Researcher: The target is a DUF2314 domain-containing protein from Candidatus Magasanikbacteria.

Target sequence: MSIPSFQNDHFELNDGEAIHQESPTTFYMPPIEARKNLKAGDLVKLIFRMKEKSSDEISVERMWVIVDRKEGEEYVGKLDNDPVGDVYLKAGDEVRFEPRHVIQIDKK

Starting minibinder: MEIKLPGYNGLAVEKIGDRILIFRKGKLVAVIEGVLTKSEKEILAILDKADRLIQKHPKREFNLIVQGDDLIVDRPRKV

Modeller: All structures and binding effects here are computed and would need confirming by experiment.

Researcher: What does Q67E/L71F/V73T/D74Y do? The binder's Gln67 rests on target Ile19, Leu71 grazes target Val60, Val73 pairs backbones with target Val60 and Arg62, and Asp74 forms salt bridges with target Lys45 and Arg62.

Modeller: Predicted binding is far weaker, with no reliable placement of the binder. Losing the salt bridges may contribute, though the mutations cannot be separated. The start remains the running best.

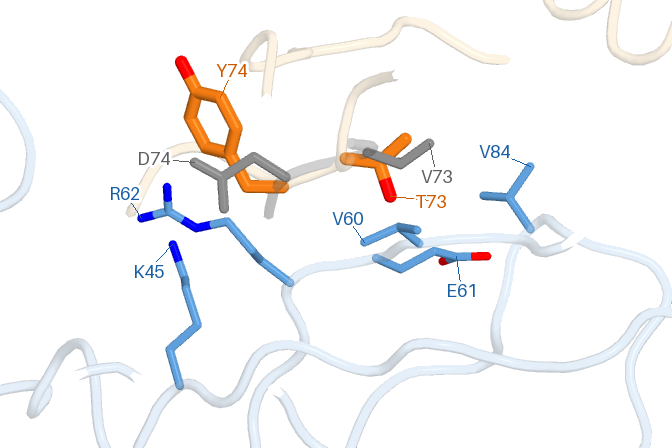
V73T/D74Y overlaid on the earlier pose near target Lys45, Val60 and Arg62, with old side chains gray, new ones orange and target residues blue. Here and below, any dashes link polar atoms that lie close in one sampled model; only those that persist from model to model count as bonds in the text.

Researcher: And D74E alone, at the position facing target Lys45 and Arg62?

Modeller: It is predicted to be tolerated, without gain, so aspartate stays. Glutamate keeps both salt bridges, suggesting that charge matters more here than length.

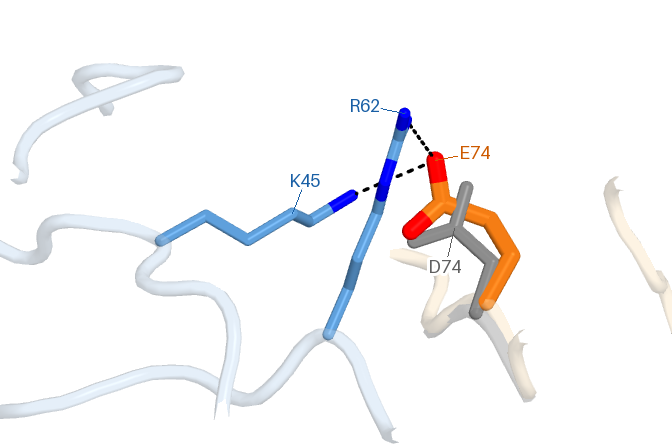
D74E beside target Lys45 and Arg62.

Researcher: What about H57F/R60N/D70E/R75S? Binder His57 and Arg60 touch target Val84, and Asp70 meets target Arg49 and Val60. Binder Arg75 forms a salt bridge with target Glu61 and lies against Met63, Trp64 and Asn81.

Modeller: By the model, this variant is much less likely to bind. Binder Glu70 keeps its salt bridge but leaves target Val60, Asn60 hardly reaches target Val84, and Ser75 loses target Glu61 and Asn81. These losses may add up.

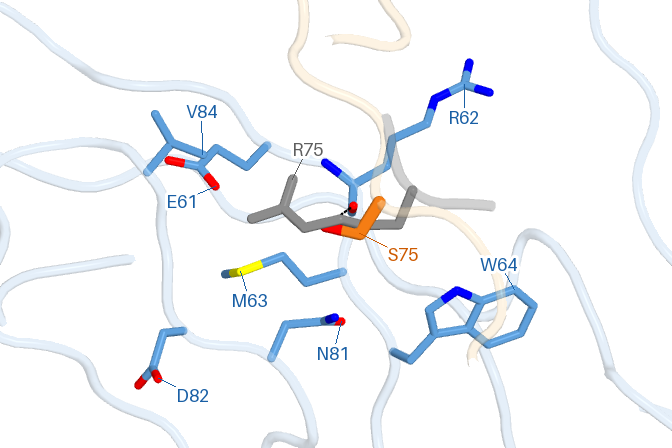
R75S near target Glu61, Met63, Trp64 and Asn81.

Researcher: D70I/V73M/R75T/K78N changes the binder's partners for target Arg49, Val60 and Glu61, plus Lys78, which contacts target Trp64 and Asp80. How does it fare?

Modeller: It is predicted to be severely damaging, and no dependable complex emerges. Removing several charged partners at once is a plausible cause.

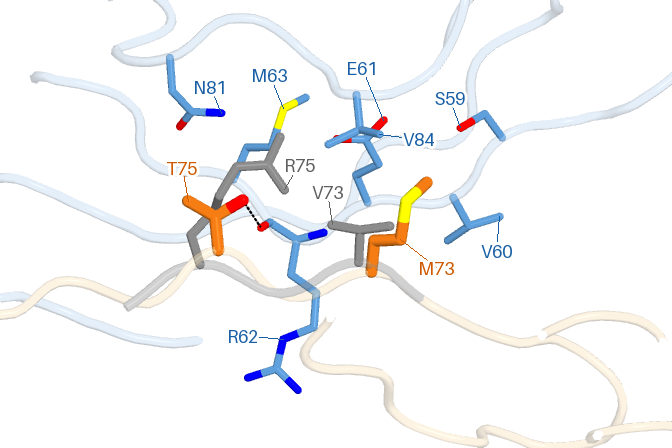
V73M/R75T near target Val60, Glu61, Arg62 and Met63.

Researcher: What happens with D74R, again opposite target Lys45 and Arg62?

Modeller: Predicted binding becomes much weaker, and the binder's placement is uncertain. Arginine probably repels these positive neighbours, which fits the tolerance for glutamate.

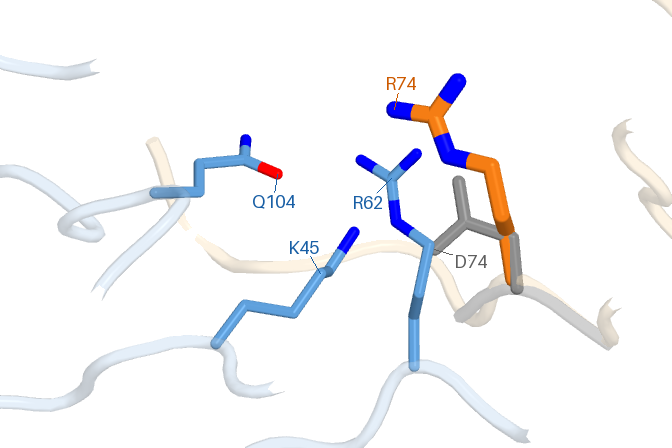
D74R overlaid on the earlier pose beside target Lys45, Arg62 and Gln104.

Researcher: And F62L/Q67H/D70N/V73Y? Binder Phe62 touches target Val84, Gln67 meets target Ile19, Asp70 pairs with target Arg49, and Val73 runs along the target strand.

Modeller: The model makes this far less likely to bind. Binder His67 adds contact with target Phe27, but Leu62 and Asn70 disengage, and Tyr73 loses the backbone bond to target Val60 while reaching Val84. The losses presumably outweigh the new packing.

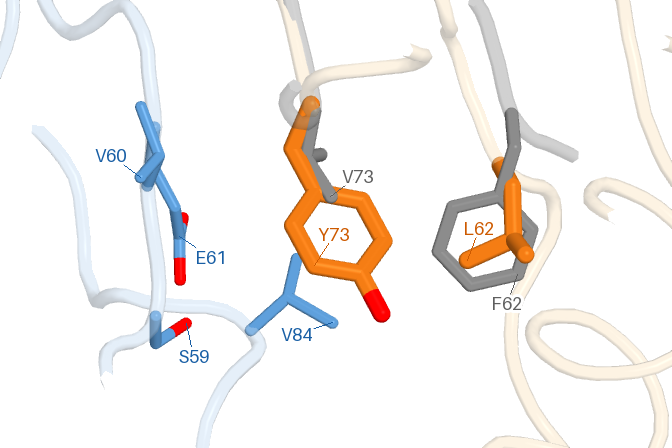
F62L/V73Y near target Val60, Glu61 and Val84.

Researcher: How about F62V/I65L/R75K/K78Q? In that order, the old residues contact target Val84, Arg62, Glu61 and Asp80.

Modeller: Predicted binding is far weaker than for the start. Binder Leu65 holds its contact, but Val62 leaves target Val84, Lys75 lacks the salt bridge to target Glu61, and Gln78 only brushes target Asp80. Any of these could contribute.

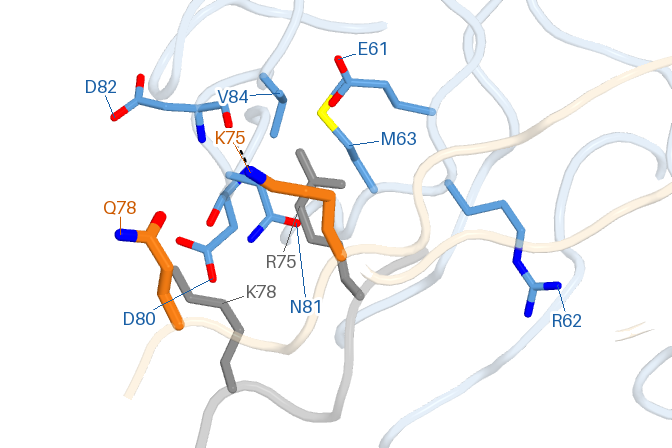
R75K/K78Q near target Glu61, Met63, Asp80 and Asn81.

Researcher: What about R75Q alone? This binder loop arginine pairs with target Glu61 and lies against Met63, Trp64 and Asn81.

Modeller: Predicted binding is stronger, and this becomes the running best. Binder Gln75 hydrogen-bonds to target Glu61 and the Asp82 backbone, while its own backbone bonds to target Arg62 and Trp64. Binder Arg77 gains packing against target Leu43 and Trp64, although binder Lys78 loses its salt bridge. The serine and lysine variants make those backbone bonds too, so glutamine's advantage may be allowing them while still reaching target Glu61.

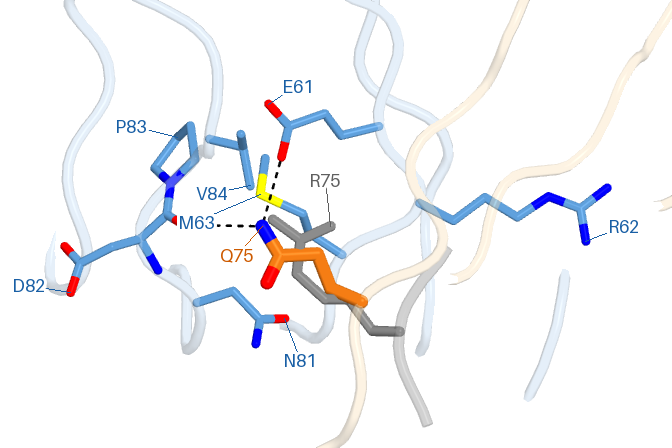
R75Q among target Glu61, Arg62, Met63, Asn81 and Asp82.

Researcher: With R75Q carried forward, what does G10S/I16V/H57N/K78R do? Binder Gly10 and Ile16 have no lasting target contact, His57 touches target Val84, and Lys78 touches target Asp80.

Modeller: Predicted binding is about unchanged, and the mutations are not kept. Binder Arg78 preserves its contact while Asn57 nearly lets go, suggesting that the histidine contributes little.

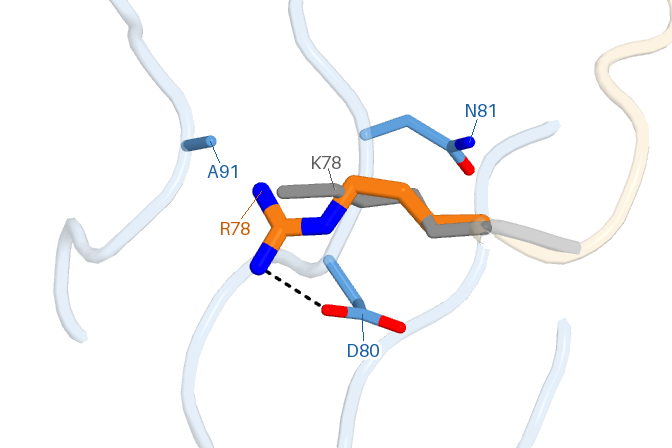
K78R near target Asp80, Asn81 and Ala91.

Researcher: And I54L/I72V/Q75P/K78R? Binder Ile54 is a helix residue off the interface, Ile72 lies across target Val60 to Arg62, Gln75 makes those hydrogen bonds, and Lys78 meets target Asp80.

Modeller: This combination is predicted to be very damaging. Binder Val72 keeps its contacts and Arg78 gains a salt bridge, but Pro75 makes none of glutamine's hydrogen bonds. Lacking both a backbone NH and a polar side chain, proline is the likeliest cause, though it is not isolated.

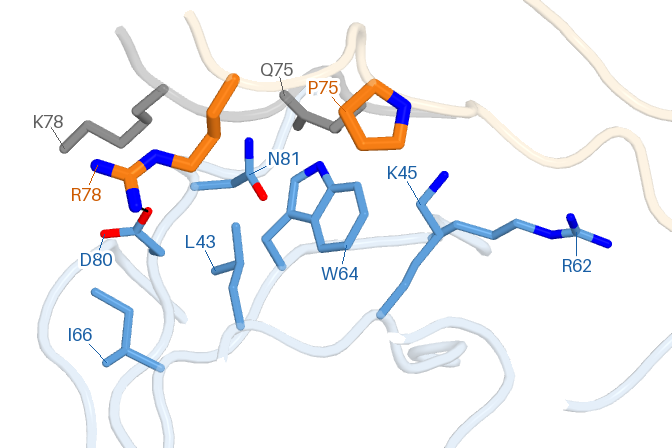
Q75P/K78R near target Lys45, Arg62, Trp64 and Asp80.

Researcher: What about E2R/D48N/L64F/I72G? Of these binder residues, only Ile72 steadily touches the target, at Val60, Glu61 and Arg62.

Modeller: This variant is more likely to bind, by the model, and all four mutations join R75Q in the running best. Binder Gly72 only skims target Val60, the other three make no steady contact, and binder Asp74 stops packing against target Arg62. The contacts do not explain the gain, and no single mutation can take the credit.

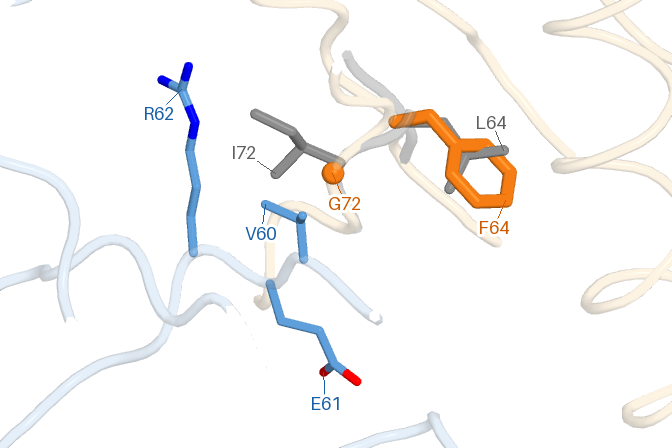
L64F/I72G with target Val60, Glu61 and Arg62.

Researcher: How does I65V compare? That binder strand isoleucine leans on target Arg62.

Modeller: Predicted binding stays level, so isoleucine remains. Valine keeps the contact, and binder Asp74 packs against target Arg62 again. The extra carbon appears dispensable.

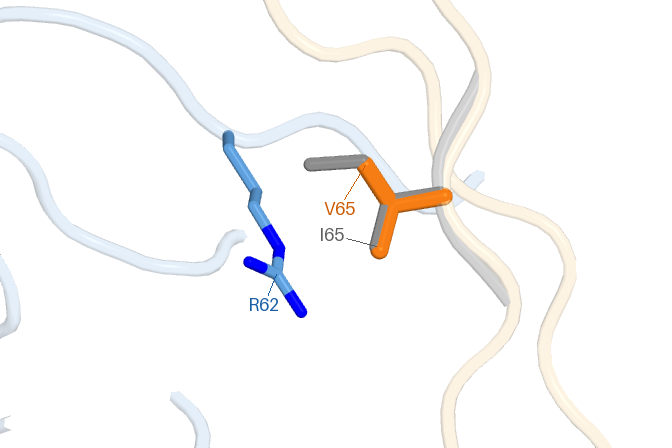
I65V beside target Arg62.

Researcher: And Y8P, in a binder loop with no stable target contact?

Modeller: It is predicted to be tolerated but is not adopted. Proline also stays off the target, which probably explains the lack of change.

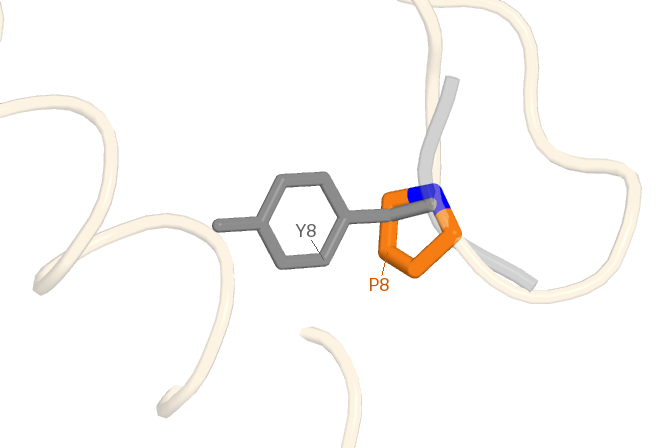
Y8P, with no target residue near enough to draw.

Researcher: What of K38R, at another binder loop position outside the interface?

Modeller: The model finds it about as likely to bind, and the running best stands. Arginine keeps the charge and finds no target partner, so little change is expected.

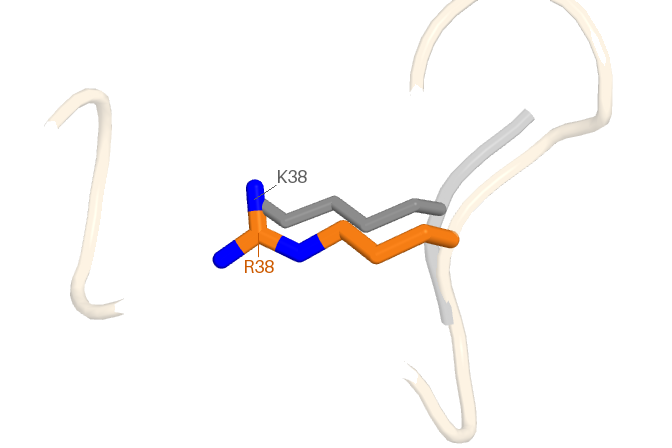
K38R, with no target residue in drawing range.

Researcher: What does D70N do alone? Binder Asp70, on a strand, forms a salt bridge with target Arg49 and touches Val60.

Modeller: Predicted binding is weaker. Asparagine is similar in size but holds neither contact, so the negative charge probably secures this end of the strand.

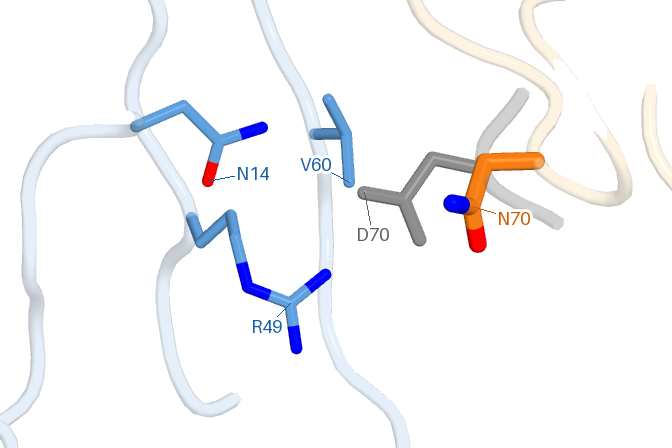
D70N near target Asn14, Arg49 and Val60.

Researcher: And R52K/F62R/Q75E/K78L? Binder Arg52 has no steady target partner, while Phe62, Gln75 and Lys78 contact target Val84, Glu61 and Asp80 respectively.

Modeller: The set is predicted to be highly damaging, leaving no trustworthy bound arrangement. Binder Glu75 might repel target Glu61, and arginine may suit the nonpolar target Val84 less than phenylalanine does.

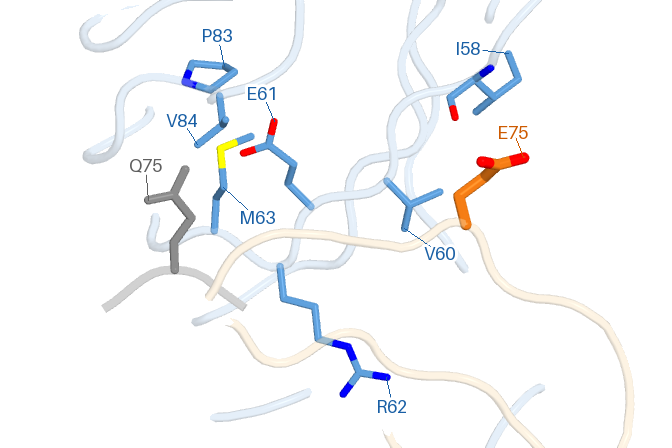
Q75E overlaid on the earlier pose near target Glu61, Arg62 and Met63.

Researcher: How about R60M/V73S/R77N/K78R? Binder Arg60 touches target Val84, Val73 rests on target Glu61, Arg77 contacts target Leu43, Trp64 and Asp106, and Lys78 meets target Asp80.

Modeller: By the model it is far less likely to bind, and its docking is unresolved. K78R appears in a tolerated variant, so suspicion falls on the others. Asparagine cannot form the salt bridge with target Asp106, and serine favors a strand less than valine does.

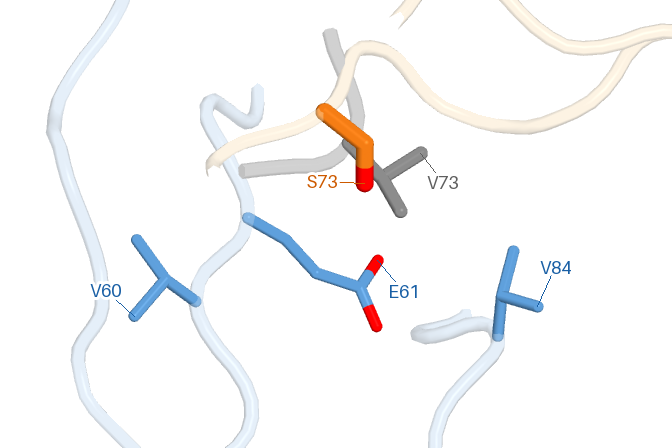
V73S overlaid on the earlier pose near target Val60, Glu61 and Val84.

Researcher: Which design is best overall?

Modeller: The one carrying E2R/D48N/L64F/I72G/R75Q, with stronger predicted binding than the start and a confidently modelled interface.

Final sequence: MRIKLPGYNGLAVEKIGDRILIFRKGKLVAVIEGVLTKSEKEILAILNKADRLIQKHPKREFNFIVQGDDLGVDQPRKV

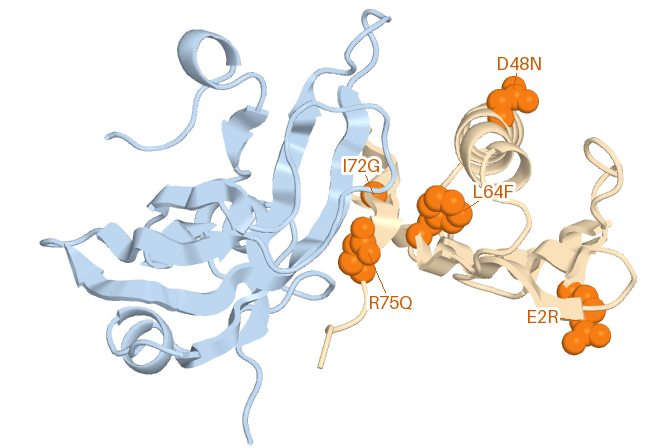
The final complex, with the target pale blue, the binder pale orange and side chains that differ from the start as orange spheres.

Researcher: What does this target want from a binder?

Modeller: The predictions favor backbone pairing with the target strand at Val60 and Arg62, through binder Val73 and Gln75. Single mutations support an acid at binder position 70 for target Arg49, either acid at 74 for target Lys45, and glutamine over arginine at 75 for hydrogen bonding around target Glu61.

Combined mutations give less certain support for the binder's strand-forming Val73, aromatic Phe62 against target Val84, and positive Arg77 beside target Asp106. Binder position 65 accepts isoleucine or valine, and 72 needs no side chain, at least alongside its accompanying mutations. The predictions argue against a positive charge at 74 or a neutral replacement at 70 and, more tentatively, against proline or an acid at 75.